The target is a Dabb family protein from Clostridia.

Target sequence: MVKHIILWKLKEEYNTDEVKNGIKEGLEGLMGNIPGLLEISVQTEKLESSTADVMLYSVFEDEAALRGYAVHPSHVEVANSKVRPFTESRYCMDFSE

Starting nanobody, numbered sequentially along the chain: QVQLVESGGGLVQPGGSLRLSCAASGFTGSILGMSWVRQAPGEGFEWVSSILEDGIILDGDSAKGRFTTSRDDAKNTLYLQMSNLQPEDTGVYYCATATLIGRYYVPLSWGQGTQVTVSS

Backbone model:
Amino acid sequence: MVKHIILWKLKEEYNTDEVKNGIKEGLEGLMGNIPGLLEISVQTEKLESSTADVMLYSVFEDEAALRGYAVHPSHVEVANSKVRPFTESRYCMDFSE
Amino acid sequence: QVQLVESGGGLVQPGGSLRLSCAASGFTGSILGMSWVRQAPGEGFEWVSSILEDGIILDGDSAKGRFTTSRDDAKNTLYLQMSNLQPEDTGVYYCATATLIGRYYVPLSWGQGTQVTVSS
């Protein structure tokens, strides 16, 4: 299994519940539509000690499934409309188990 | 500017075959993959298949057992060989490509589509 974890910092003017909910609904809505996607969740509520604003936790069958997700039109549309316009920074960690 | 031109659609009887083509040009970044997507009348988009930069093919449920995706790198052309077509396969078939520009930007480009109609 492959895990795909992303931490985002949102642009200050877009750090709102509306934007966070859009990211959560958009990405979690991909469940069932992406081959080899096993789990997907977006955490938008955080403790004040957090330095990031939004976290993606996702699990894929293998690396090919993760690469397919990266190019899948449904995912790219969500990323370009709900995520990238509103994010300031992105850190990604992909690992196998 | 990426340009994608689909062709090969048409009217076919149930059980028939069609081969769709997508000619691609104007790439300005690294190609991550190419996909076939379709839209039936009054429906949302349905992903059909993708081919990754290294040639790995990922098929959606609609493609398994009936449709074959391939790519001719020399011509920058994506193909969808469809067989045993049924009325529920009717729709507009689009070619889409995801490219990586810089570190993070992944624009999605679409063609204008080619109509497939399966009807007796």

Every structure and binding effect described here is a computational prediction rather than a measurement.

## Candidate 1: L52Y/L108K

The nanobody's Leu52 in CDR2 becomes an aromatic tyrosine, and Leu108 in CDR3 a charged lysine. The starting design has no reliable docking position, so neither leucine has a known partner. Predicted binding is reduced. The candidate also docks uncertainly, leaving no contacts to explain why.

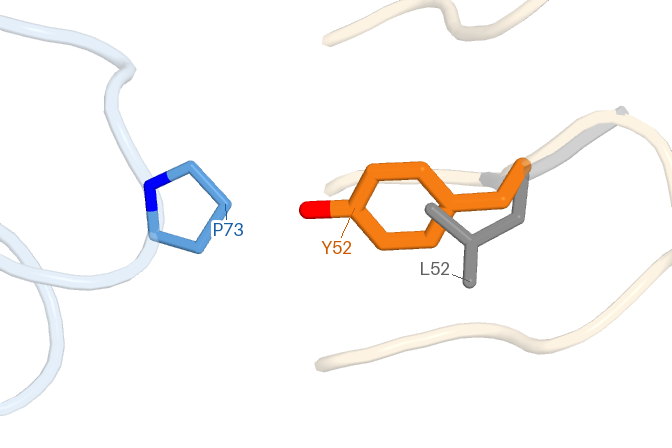
L52Y near target Pro73, with the old binder overlaid on the new pose, the old side chain gray, the new one orange and target residues blue. In every panel, a dashed line is a polar contact in that particular model; a bond that most other predictions lack is treated as absent in the text.

## Candidate 2: A98K/Y104S

In CDR3, small Ala98 becomes a long lysine and Tyr104 shrinks to serine; neither has established contacts. The pair is predicted to be damaging. Docking remains unresolved, and the two effects cannot be separated.

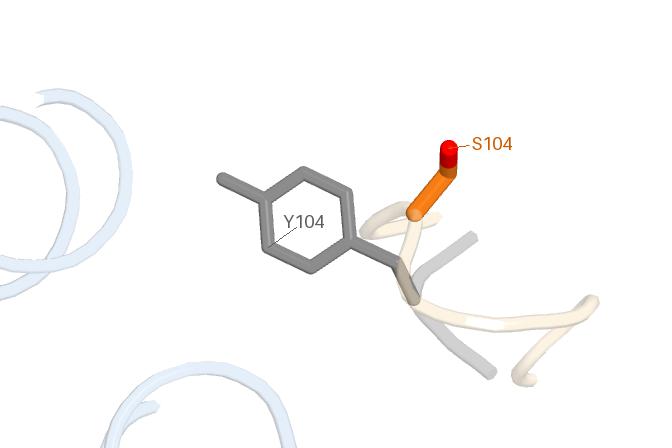
Y104S, with the old binder overlaid on the new pose and no target residue close enough to draw.

## Candidate 3: V106I

Val106 in CDR3, whose partners are unknown, gains one carbon as isoleucine. Predicted binding is essentially unchanged. This conservative change does not settle the pose, and the starting design remains the current lead.

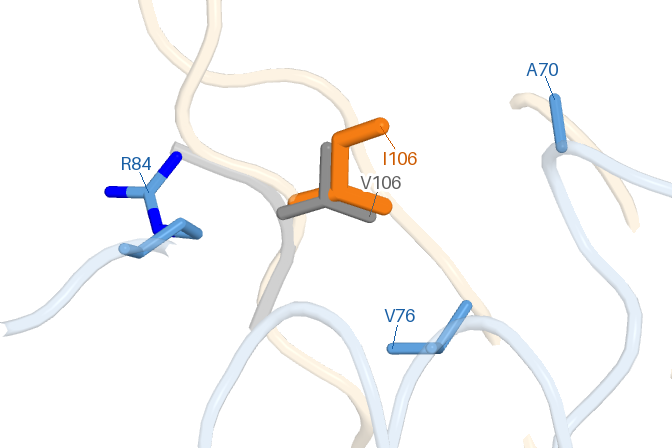
V106I with target Ala70, Val76 and Arg84.

## Candidate 4: S35A/A98G

Ser35 in CDR1 loses its hydroxyl and Ala98 its methyl group, neither having a defined partner. Predicted binding falls. With the placement still uncertain, the cause is unclear.

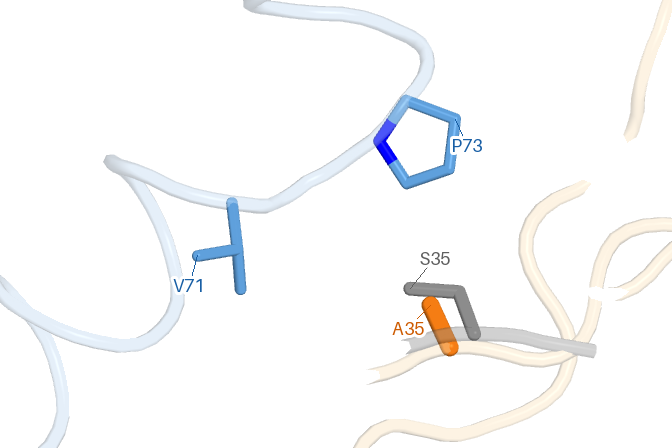
S35A with target Val71 and Pro73.

## Candidate 5: L32F/D54A

Leu32 in CDR1 becomes phenylalanine, while Asp54 in CDR2 gives up its negative charge. No contacts can be assigned to either original residue. The combination reduces predicted binding, and no dependable complex emerges to show why.

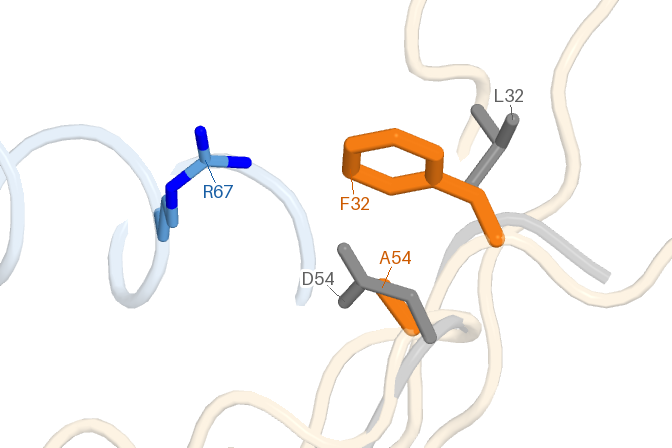
L32F/D54A with target Arg67, the old binder overlaid on the new pose.

## Candidate 6: L108V

Leu108, still without known contacts, shortens to valine. The change is predicted to be tolerated. It preserves hydrophobic character but leaves docking unresolved, so it is not kept.

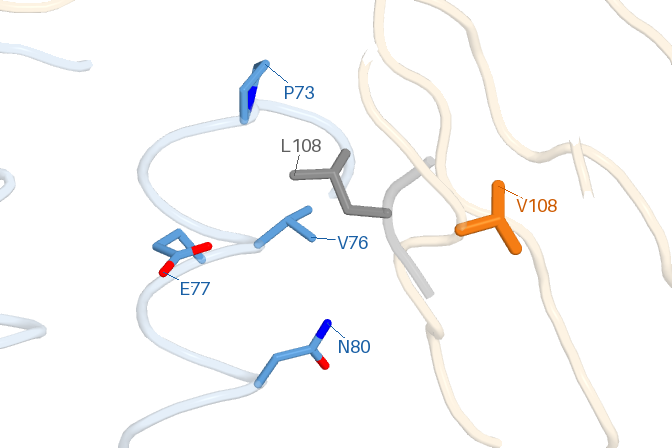
L108V with target Pro73, Val76, Glu77 and Asn80.

## Candidate 7: E53D/Y105W

Glu53 in CDR2 shortens to aspartate, and Tyr105 in CDR3 grows to tryptophan. Neither starts with an identifiable partner. Predicted binding is improved, and this candidate becomes the current lead.

A defined pose appears, with Asp53 forming a salt bridge to Arg67 on a target helix; Trp105 makes no consistent contact. The shorter acid may hold its charge in a better position, although neither change is tested alone.

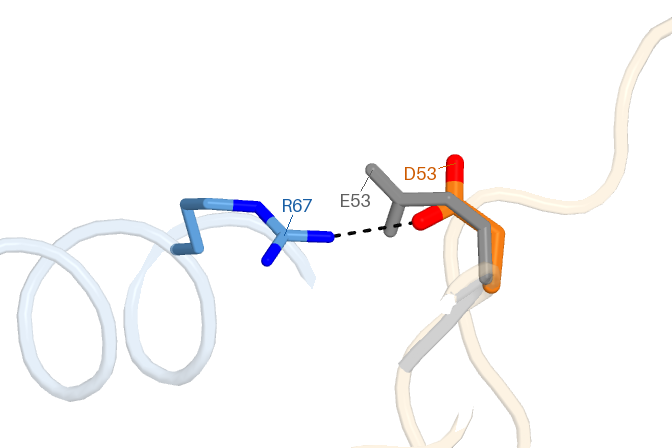
E53D with target Arg67.

## Candidate 8: M34E/L58F

Met34 in CDR1, which has no persistent target contact, becomes glutamate. Leu58 in CDR2, which rests against target Gly68, becomes phenylalanine. The pair is predicted to be strongly advantageous, and both changes pass into the current lead.

Glu34 also lacks a lasting contact, but Phe58 covers target Pro35, Ala64, Ala65 and Gly68. These small residues offer a nonpolar surface that suits a broad ring. That packing plausibly explains the gain, though an indirect contribution from Glu34 remains possible.

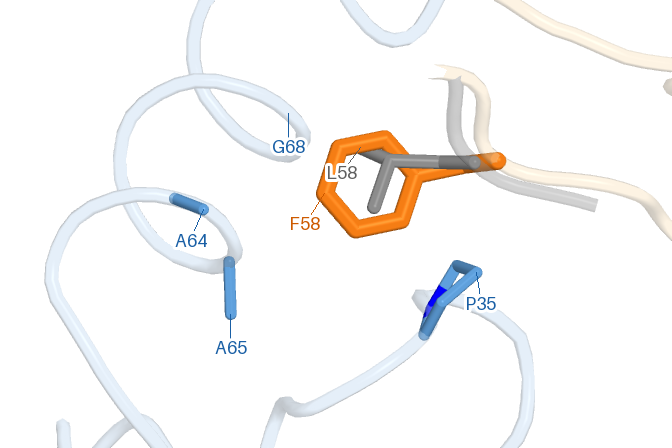
L58F with target Pro35, Ala64, Ala65 and Gly68.

## Candidate 9: D54Y/Y104E

In the current lead, Asp54 forms a salt bridge with target Arg67, and Tyr104 grazes target Arg84. They become tyrosine and glutamate, respectively. Predicted binding is sharply reduced, and the pose becomes unreliable. Losing the acid beside Arg67 is a likely cause, but Y104E may share responsibility.

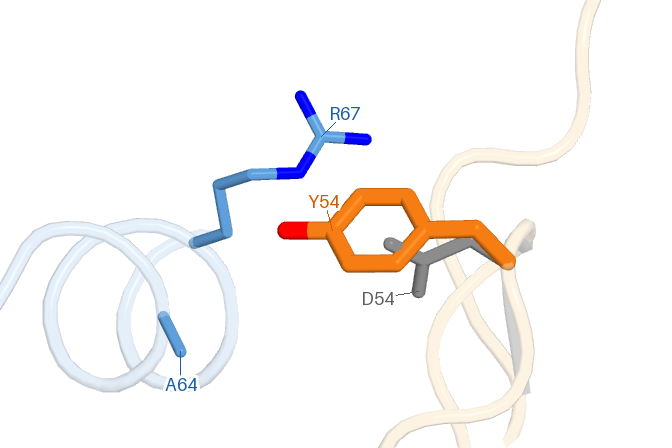
D54Y with target Ala64 and Arg67.

## Candidate 10: F58Q

Glutamine replaces Phe58, the ring lying across target Pro35, Ala64, Ala65 and Gly68. This is predicted to be severely damaging. The nanobody no longer docks consistently, probably because a flexible polar amide covers that patch poorly. Together with the earlier leucine, this suggests a preference for a large hydrophobic side chain.

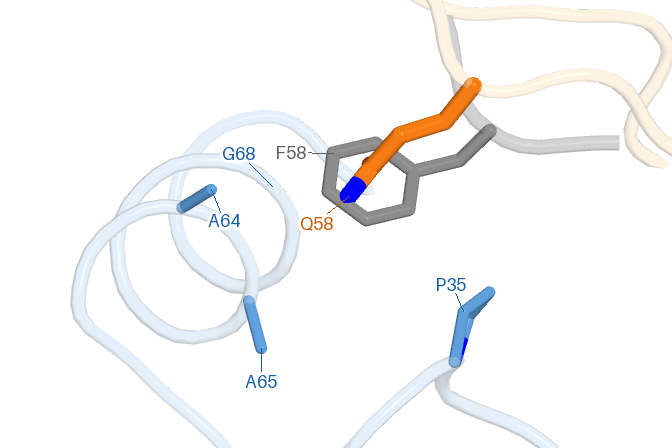
F58Q with target Pro35, Ala64, Ala65 and Gly68.

## Candidate 11: S50G

Ser50 in CDR2, in light contact with target Pro73, becomes glycine. Predicted binding drops steeply, and the defined pose is lost. So faint a contact hardly explains the effect; serine may support the nanobody's local structure, which glycine could loosen.

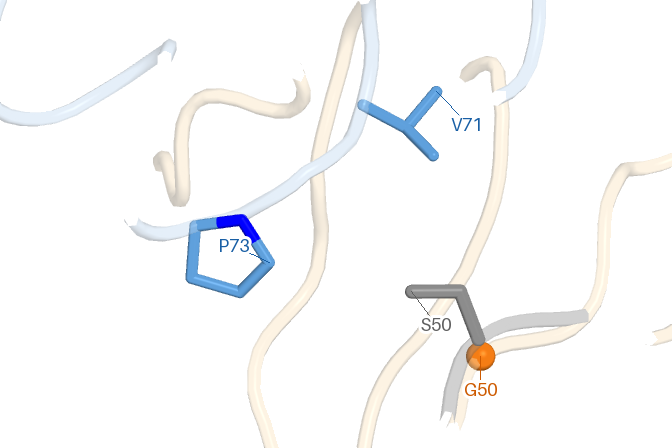
S50G with target Val71 and Pro73, the variant overlaid on the earlier pose.

## Candidate 12: G33A

Gly33 in CDR1, which brushes target Val71, gains a methyl group. Predicted binding is reduced.

Ala33 packs against Val71, the nanobody's Leu52 reaches target Gly68, and its Val106 reaches target Val76. However, framework Trp110 loses its contact with target Pro73. The methyl may nudge the nanobody out of position, so added contacts need not mean a better fit.

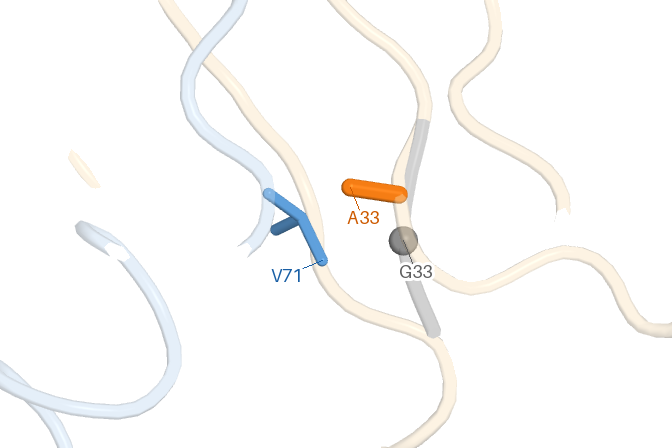
G33A with target Val71.

## Candidate 13: S50D

Ser50, at the edge of target Pro73, now becomes aspartate. The change is predicted to be highly damaging, and docking turns uncertain. A charge may be costly to bury beside proline. Since glycine also fares badly, the site seems to need serine's particular size and neutral polarity.

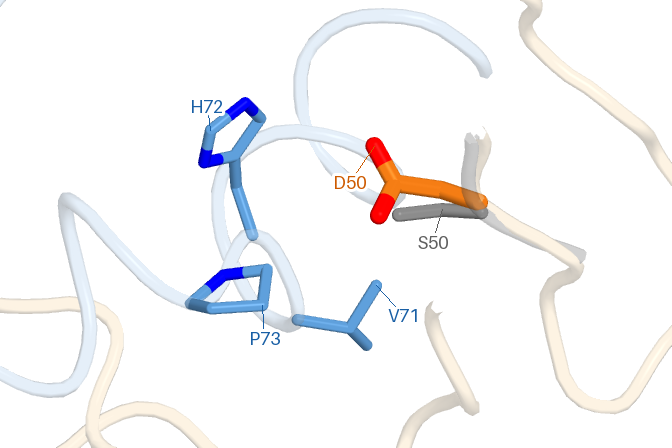
S50D with target Val71, His72 and Pro73, the variant overlaid on the earlier pose.

## Candidate 14: W105Q/V106D

In the current lead's CDR3, Trp105 lies against target Arg84, and the Val106 backbone hydrogen-bonds to target Asn80. They become glutamine and aspartate. Predicted binding is about the same, so the current lead stays.

Gln105 hydrogen-bonds to the backbone of target Ala70, Asp106 only skims Arg84, and Leu52 loses contact with target Val71. The new bond may offset the lost interactions.

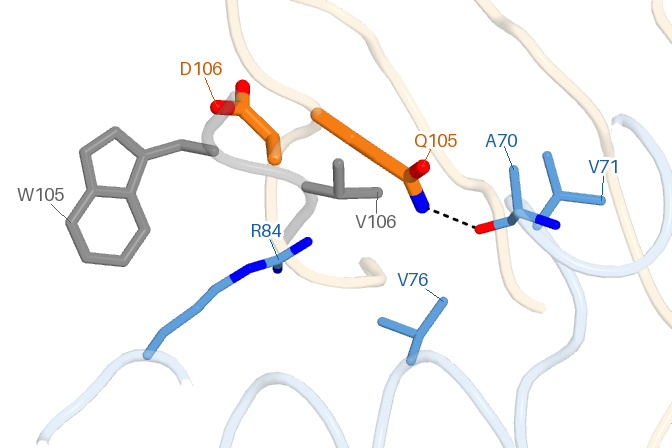
W105Q/V106D with target Ala70, Val71, Val76 and Arg84.

## Candidate 15: G33L

Leucine replaces Gly33, which just reaches target Val71. Predicted binding is greatly reduced, and no reliable pose remains. The penalty grows from alanine to leucine, suggesting there is little room for a side chain here.

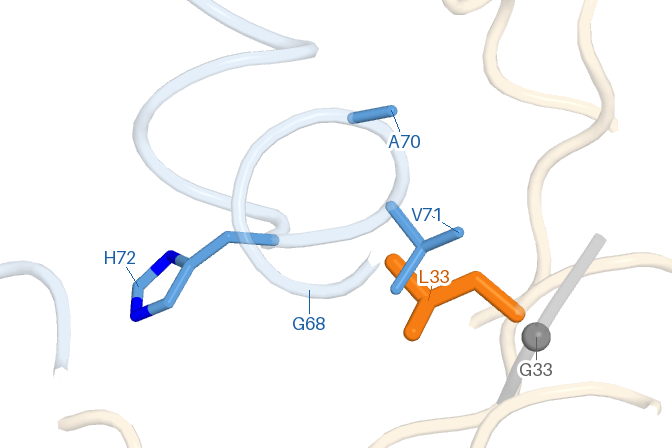
G33L with target Gly68, Ala70, Val71 and His72, the variant overlaid on the earlier pose.

## Candidate 16: L52V

Leu52, packed against target Arg67 and Val71, shortens to valine. The change is predicted to be damaging. Val52 retains Arg67 but loses Val71, so leucine's extra reach probably helps it span this stretch of helix.

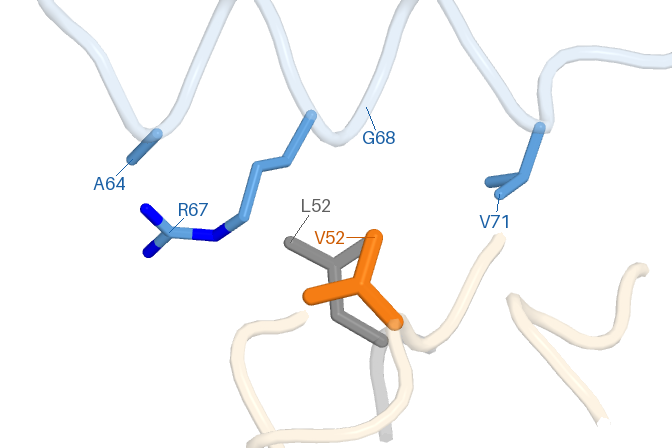
L52V with target Ala64, Arg67, Gly68 and Val71.

## Candidate 17: I101V/G102T

Ile101 and Gly102 in CDR3 have no sustained target contacts and become valine and threonine. The pair is predicted to be tolerated, without a gain, and is not kept. Neither new residue engages the target, which probably explains the tolerance. Trp105 loses its packing against Arg84, suggesting that this contact is dispensable.

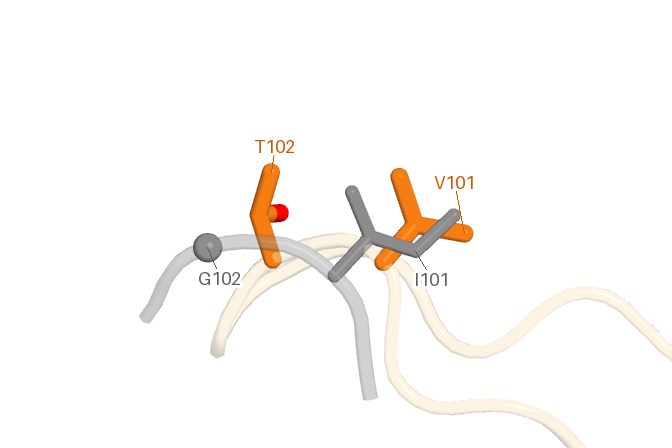
I101V/G102T, with no target residue close enough to draw.

## Candidate 18: P107D

Pro107 in CDR3, in marginal contact with target Asn80, becomes aspartate. Predicted binding is greatly improved, and the change is kept.

Asp107 forms a salt bridge with target Arg84, and neighboring Val106 now packs against target Val76. Charge pairing probably drives the gain, while removing proline's backbone constraint may help the loop settle.

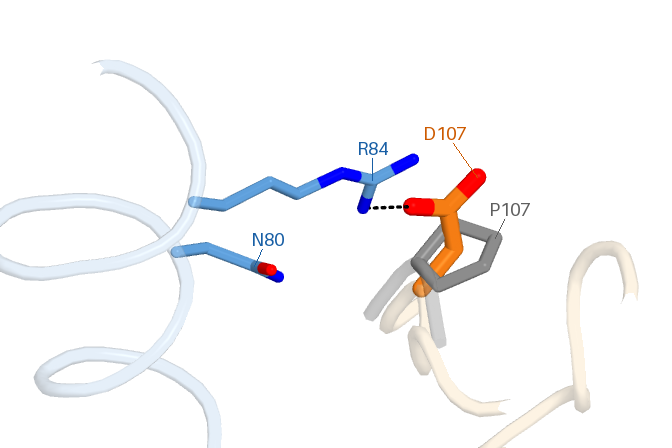
P107D with target Asn80 and Arg84.

## The resulting design

Candidate 18 is the best overall, carrying M34E/E53D/L58F/Y105W/P107D. Its predicted binding is far better than that of the starting design, and its interface is confidently modelled.

Final sequence: QVQLVESGGGLVQPGGSLRLSCAASGFTGSILGESWVRQAPGEGFEWVSSILDDGIIFDGDSAKGRFTTSRDDAKNTLYLQMSNLQPEDTGVYYCATATLIGRYWVDLSWGQGTQVTVSS

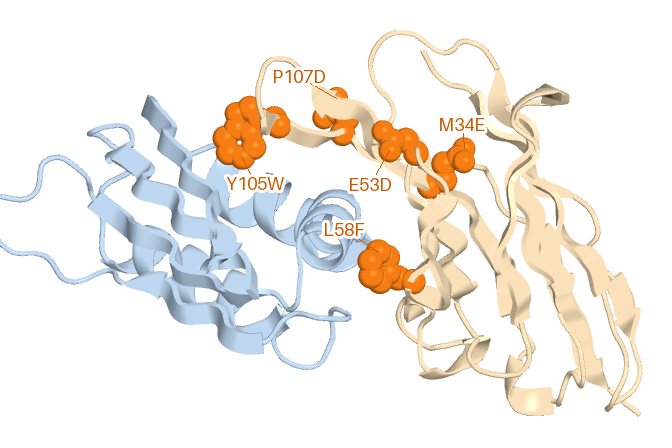
The final complex, with the target pale blue, the binder pale orange and side chains that differ from the start as orange spheres.

## What this target wants from a binder

The predictions favor acidic side chains facing the target's helical arginines: Asp53 and Asp54 at Arg67, and Asp107 at Arg84. Of these, only Asp107 is supported by a change made alone.

They also favor well-fitted hydrophobic packing. Binder position 58 suits an aromatic ring over target Pro35, Ala64, Ala65 and Gly68, and position 52 suits leucine's reach to Arg67 and Val71. In the final model, the binder's Leu32 and Ala98 also meet Val71, while its Ser35, Leu108 and framework Val37, Trp47 and Trp110 surround target Pro73. Val106 contacts target Val76 and Asn80, and Tyr104 rests on target Arg90. The individual contributions of these supporting residues remain uncertain.

Within the binder, the predictions favor keeping Gly33 and Ser50, while positions 101, 102, 105 and 106 accept the paired changes tried. They argue against adding bulk at 33, placing glycine or an acid at 50, shortening Leu52, or replacing Phe58 with a polar side chain, and, less certainly, against removing the charge at 54.